Minibinder variants against a cyanophycin synthase-like N-terminal domain

The starting design was an 85-residue, mostly helical minibinder that laid its short strand against a cyanophycin synthase-like N-terminal domain-containing protein from Eggerthellaceae. Every structure and binding outcome described here was computed, not measured.

Starting design: MFRKLMELLRRLLRAHRERGLSEEEREEGVREIFELIRKVFRDRDVDFAFDPEEIAASPRIYERFLVALIRFAKDFEEELLAAEQ

Target (possibly one domain of the protein): MSAQGTAPLVIERLTVRADRVVCDVVLAPGVPRRTTPELAARVRAAHPHVPRHACVNDEGDTFAAVMDHTSLPHLLEHLVIDFQTRAAVRRGDGAEAGSAAAYADAGAALDAVFVGTTEWTDEAAGRARIEVSFLDDLVALRAFRDAIAFLGDAMVR

Binder residues 46 to 51 made backbone hydrogen bonds with target R52, A54 and V56 on one side and target F114 and G116 on the other. The binder's second helix leaned on the target loop around V56, and its fourth helix crossed the target strands near R20 and V115. Each step edited the incumbent, the best design up to that point.

Step 1. F72H replaced a fourth-helix phenylalanine that lay against target R20, V115, G116 and T117. The variant was predicted to bind much more tightly and became the incumbent. The histidine stayed on target R20 and V115, reached E131 and hydrogen-bonded to T117, while binder D45 gained a backbone bond to target T118. A polar ring probably suited this partly polar surface better.

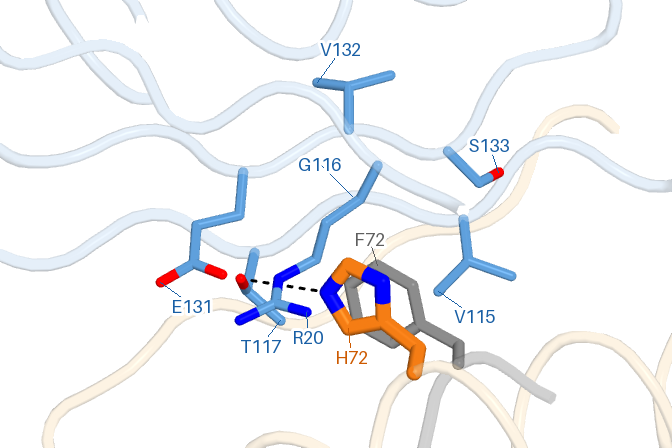
F72H, with the old side chain in gray, the new one in orange and target residues, including R20, T117 and E131, in blue. Here and below, any dashes link polar atoms that lie close in one sampled model; the text goes by what most predictions agree on, which may be fewer bonds.

Step 2. R44T changed a loop arginine that formed a salt bridge with target E119. The calculation strongly disfavored the edit, and it was dropped. No reliable complex emerged, so new contacts could not be read. A short, branched side chain may have lacked the reach to cover target E119.

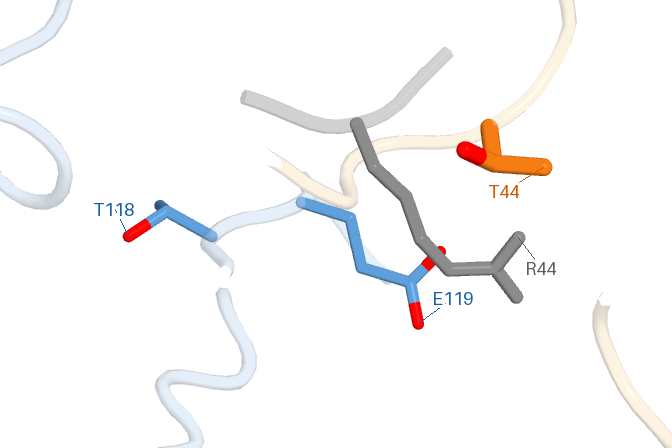
R44T near target T118 and E119, with the variant overlaid on the incumbent's pose.

Step 3. P52N altered the proline that began the binder's third helix and rested on target A54, D61 and T62. It was predicted to be very damaging, and the binder could not be placed with confidence. The rigid ring probably both filled this spot and set the shape of the chain.

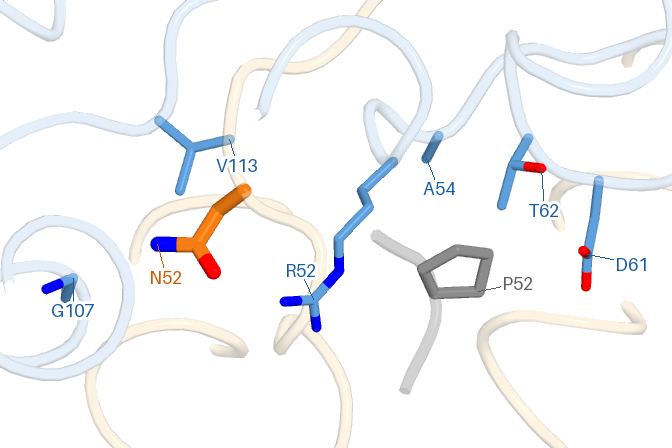
P52N superimposed on the incumbent's pose, beside target A54, D61 and T62.

Step 4. D47N neutralized a strand aspartate that hydrogen-bonded to target H74 and H78 but sat near the like charge of E77. Predicted binding was about the same, and the incumbent stayed. The asparagine kept both bonds and added one to target E77. Any relief from repulsion may have been offset by weaker attraction to the histidines.

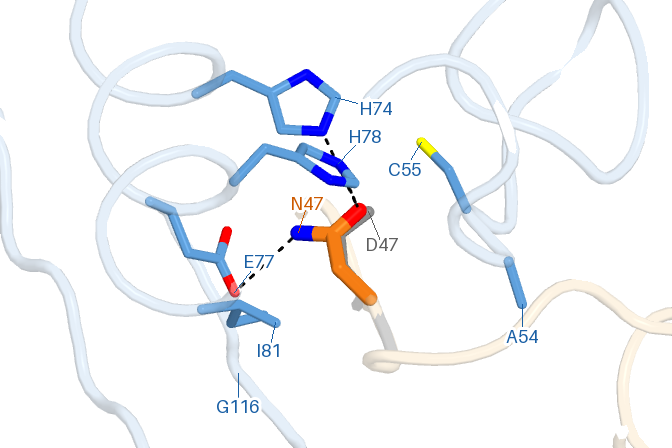
D47N among target H74, E77 and H78.

Step 5. A49S + F50V + I61L changed two loop residues and one in the fourth helix. Binder A49 had touched target F114, F50 had lain on target Y103, G107, L110 and V113, and I61 had met target G107 and A108. The set was expected to hurt badly and gave no trustworthy pose. A branched valine might have strained the loop's backbone pairing, but no edit was isolated.

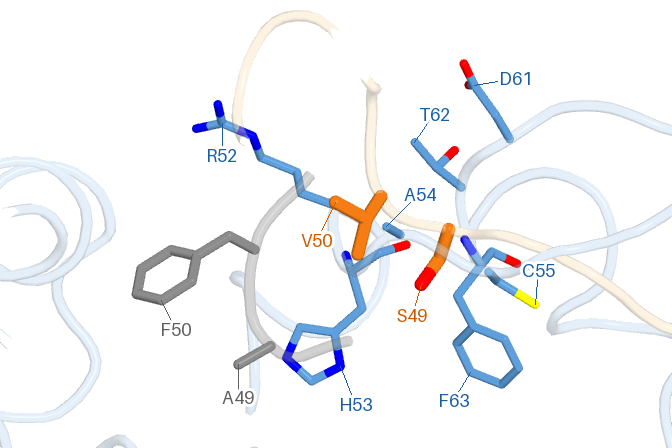
A49S + F50V overlaid on the incumbent's pose, near target R52, H53 and A54.

Step 6. D47H put a ring in place of the aspartate that bonded to target H74, H78 and, through its backbone, G116. The variant was predicted to bind more weakly and was set aside. The pose shifted, so that binder H47 touched target H74 and paired with T118, and binder F48 paired with target V56. The strand seemed to have slid along, perhaps because the ring fitted the original site poorly.

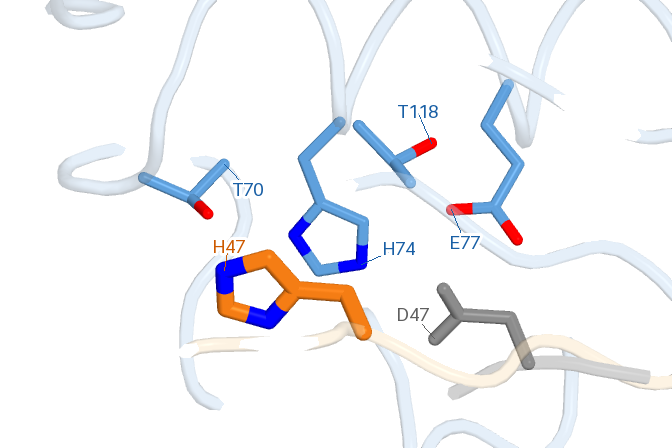
D47H beside target H74, E77 and T118, with the old binder laid onto the new pose.

Step 7. F34Y + D45S + F48Y edited the second helix and the strand. Binder F34 had covered target A54, V56 and D61, D45 had touched target H74, and F48 had sat on target A54, V113 and V115. The combination was heavily disfavored by the calculation, which found no dependable placement. Burying new hydroxyls against mostly nonpolar residues may have been costly, though D45S could also have contributed.

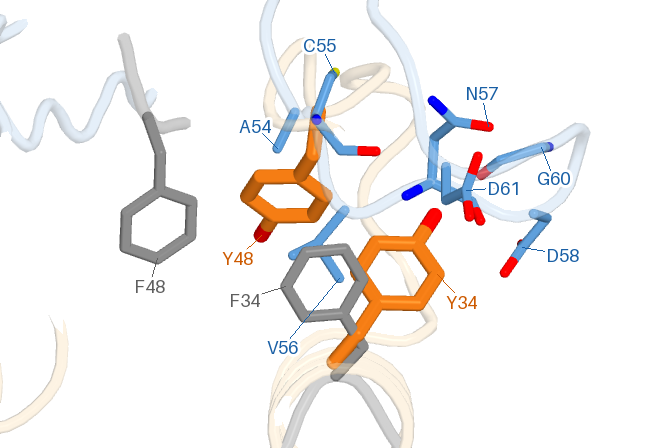
F34Y + F48Y set onto the incumbent's pose, by target A54, V56 and D61.

Step 8. D43R reversed the charge of a loop residue that only grazed target T118 and E119. It was predicted to be advantageous and was carried forward. The arginine remained just as peripheral, while binder R71 gained a backbone hydrogen bond to target R20 and binder H72 settled against target T117. Direct contacts did not explain the gain, but a positive charge near target E119 may have helped from a distance.

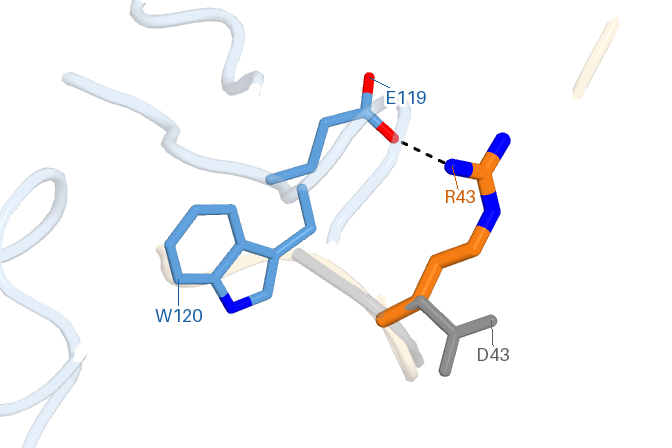
D43R near target E119 and W120.

Step 9. F34Y + D47N + F48N changed the two phenylalanines that shared target A54, along with the aspartate at target H74 and H78. Much weaker binding was predicted, with no credible complex to inspect. Since D47N alone had been tolerated, the likelier cause was the loss of one or both phenylalanines.

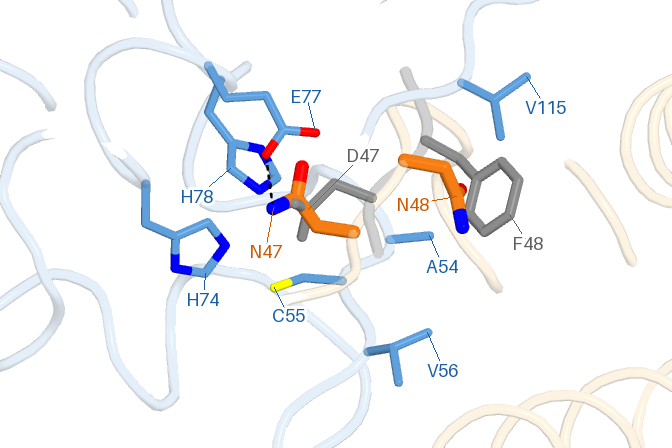
D47N + F48N with target A54, H74, H78 and V115.

Step 10. E54D shortened a third-helix glutamate that formed a salt bridge with target R52 and touched A104. The calculation showed no real preference, so the glutamate stayed. Aspartate kept both contacts, suggesting that either length could deliver the charge.

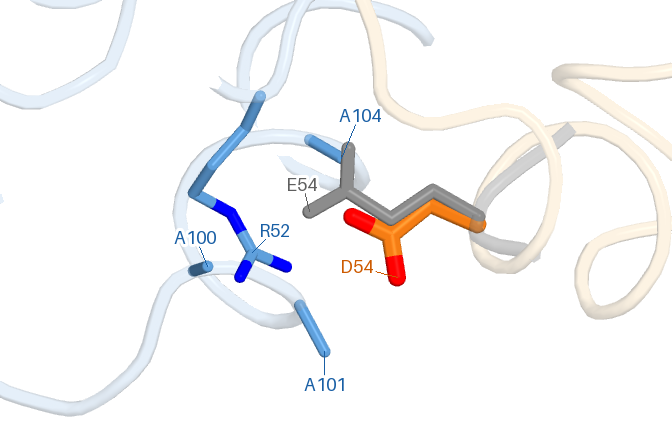
E54D next to target R52 and A104.

Step 11. F50H exchanged the loop ring that lay on target Y103, G107 and V113. The edit was predicted to be tolerated, without displacing the incumbent. Of those contacts, histidine retained only target V113, but the backbone bond to target A54 survived. That bond may have mattered more than broad side-chain coverage.

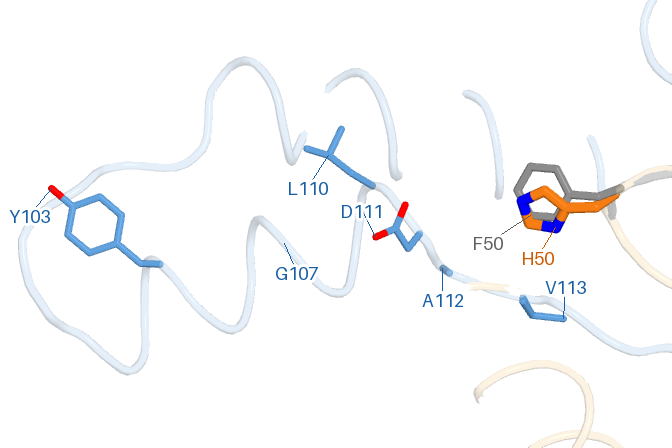
F50H beside target Y103, G107 and V113.

Step 12. A49N + D51S + D75G replaced the alanine on target F114 and two aspartates that formed salt bridges with target R52 and R20, respectively. Together the edits were expected to help, and all three entered the incumbent. Binder N49 nestled against target I81, V113 and F114 and hydrogen-bonded to target T85 and the backbone of A112 and F114. Both salt bridges disappeared, although binder S51 still touched target R52. The asparagine's network plausibly outweighed those losses, but its share was not separated.

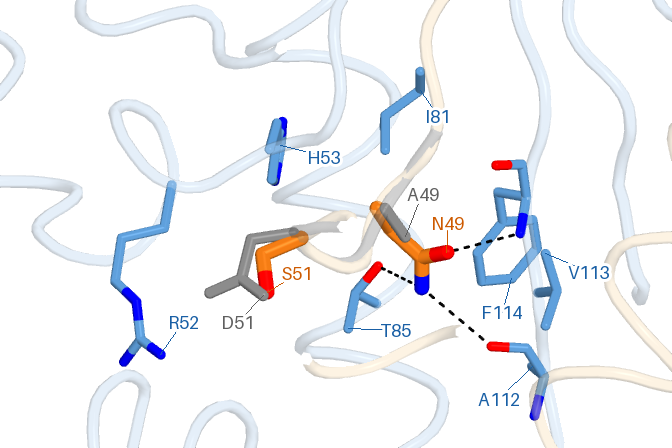
A49N + D51S among target R52, I81, T85, A112 and F114.

Step 13. D45E lengthened a strand residue that touched target H74 and paired with the backbone of T118. It was expected neither to help nor to hurt and was not kept. Glutamate preserved both interactions and added some packing on target T118, so the extra length apparently mattered little.

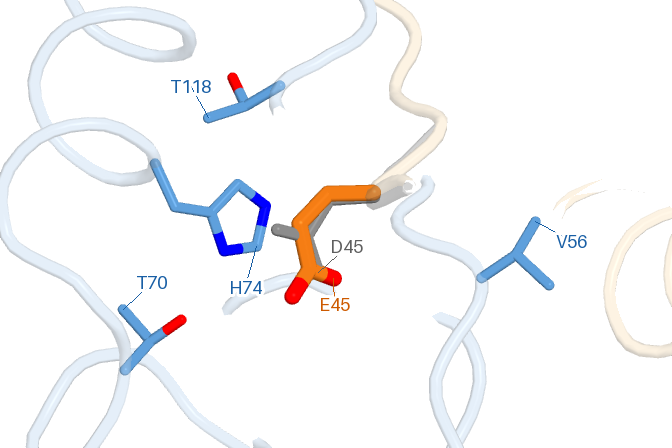
D45E near target H74 and T118.

Step 14. N49V + R60M + F76H changed the asparagine bonded to target T85, an arginine bonded to target A108 and D111, and a phenylalanine on target T117 and E131. This variant was disfavored by the calculation and discarded. Valine filled the site without side-chain hydrogen bonds, methionine merely rested on target A108, and histidine hydrogen-bonded to target E131. Lost polar interactions at binder positions 49 and 60 were a possible cause, though no single edit could be blamed.

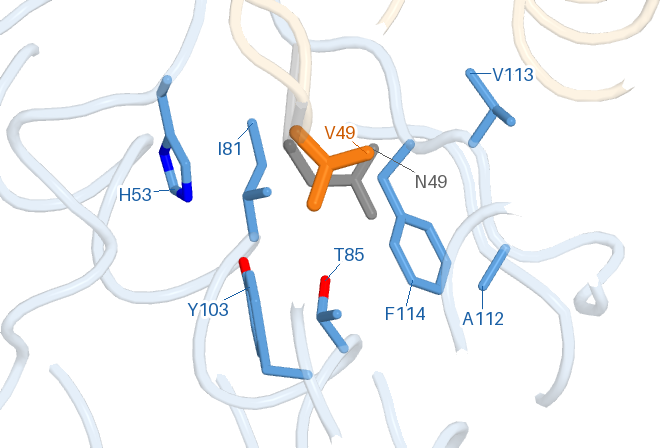
N49V among target I81, T85, Y103 and F114.

Step 15. R44Y swapped the arginine paired with target E119 for an aromatic residue. Predicted binding hardly changed, and the arginine was retained. Tyrosine lost the salt bridge but still lay against target E119. Set beside R44T, this suggested that reach mattered more than charge, although binder R43 was now present and might have compensated.

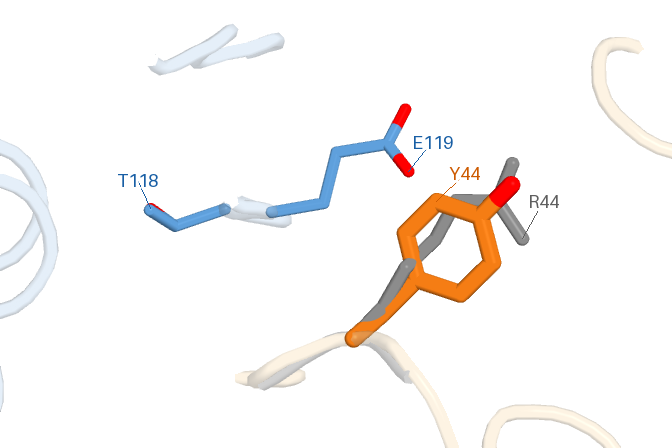
R44Y beside target T118 and E119.

Step 16. D47L + F50M + R71L replaced the aspartate at target H74 and H78, the ring on target G107, L110 and V113, and an arginine on target D19. The set was predicted to be tolerated, and the incumbent stood. Binder L47 packed against target E77, H78 and I81, and binder M50 against target L110 and D111. All three positions kept their backbone hydrogen bonds, which may explain why such different side chains were accepted.

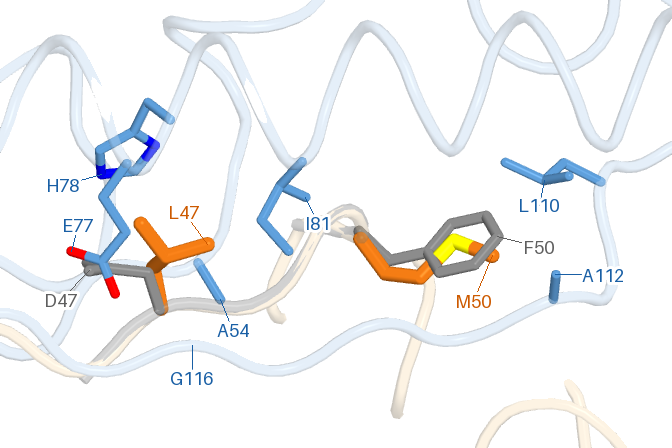
D47L + F50M with target E77, H78, I81 and L110.

Step 17. H72V removed the histidine that hydrogen-bonded to target T117 and contacted R20, V115, E131 and V132. Weaker binding was predicted, so the histidine remained. Valine touched only target V115, probably being too short to span the patch, and its side chain could not hydrogen-bond.

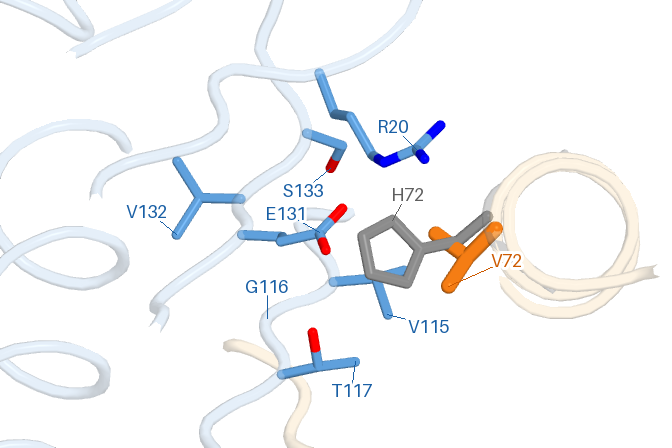
H72V facing target R20, V115, T117 and E131.

The best design was the incumbent from step 12, carrying D43R + A49N + D51S + F72H + D75G. Its interface was modelled with confidence, and it was predicted to bind much more tightly than the start.

Final design: MFRKLMELLRRLLRAHRERGLSEEEREEGVREIFELIRKVFRRRDVDFNFSPEEIAASPRIYERFLVALIRHAKGFEEELLAAEQ

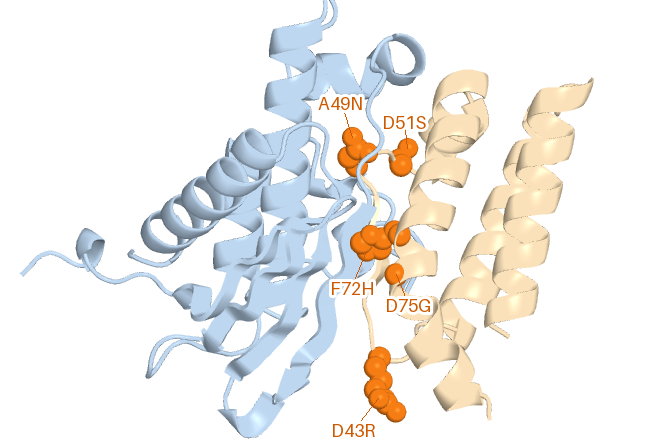
The final complex, with the target in pale blue, the binder in pale orange and side chains that differ from the start as orange spheres.

Overall, the predictions favored a binder whose residues 45 to 50 paired by backbone with target A54 and V56 on one side and F114, G116 and T118 on the other. The clearest side-chain preference was histidine at binder position 72, a ring able to hydrogen-bond to target T117. Arginine was favored over aspartate at 43, and asparagine at 49 was favored in company with serine at 51 and glycine at 75. The binder also appeared to need proline at 52 and a long side chain at 44, whereas positions 45, 47, 50 and 54 allowed some variety.

The predictions argued against threonine at binder position 44, histidine at 47 and valine at 72. On the less certain evidence of combined edits, they also favored keeping the polar contacts at 49 and 60 and avoiding polar replacements for the phenylalanines at 34 and 48.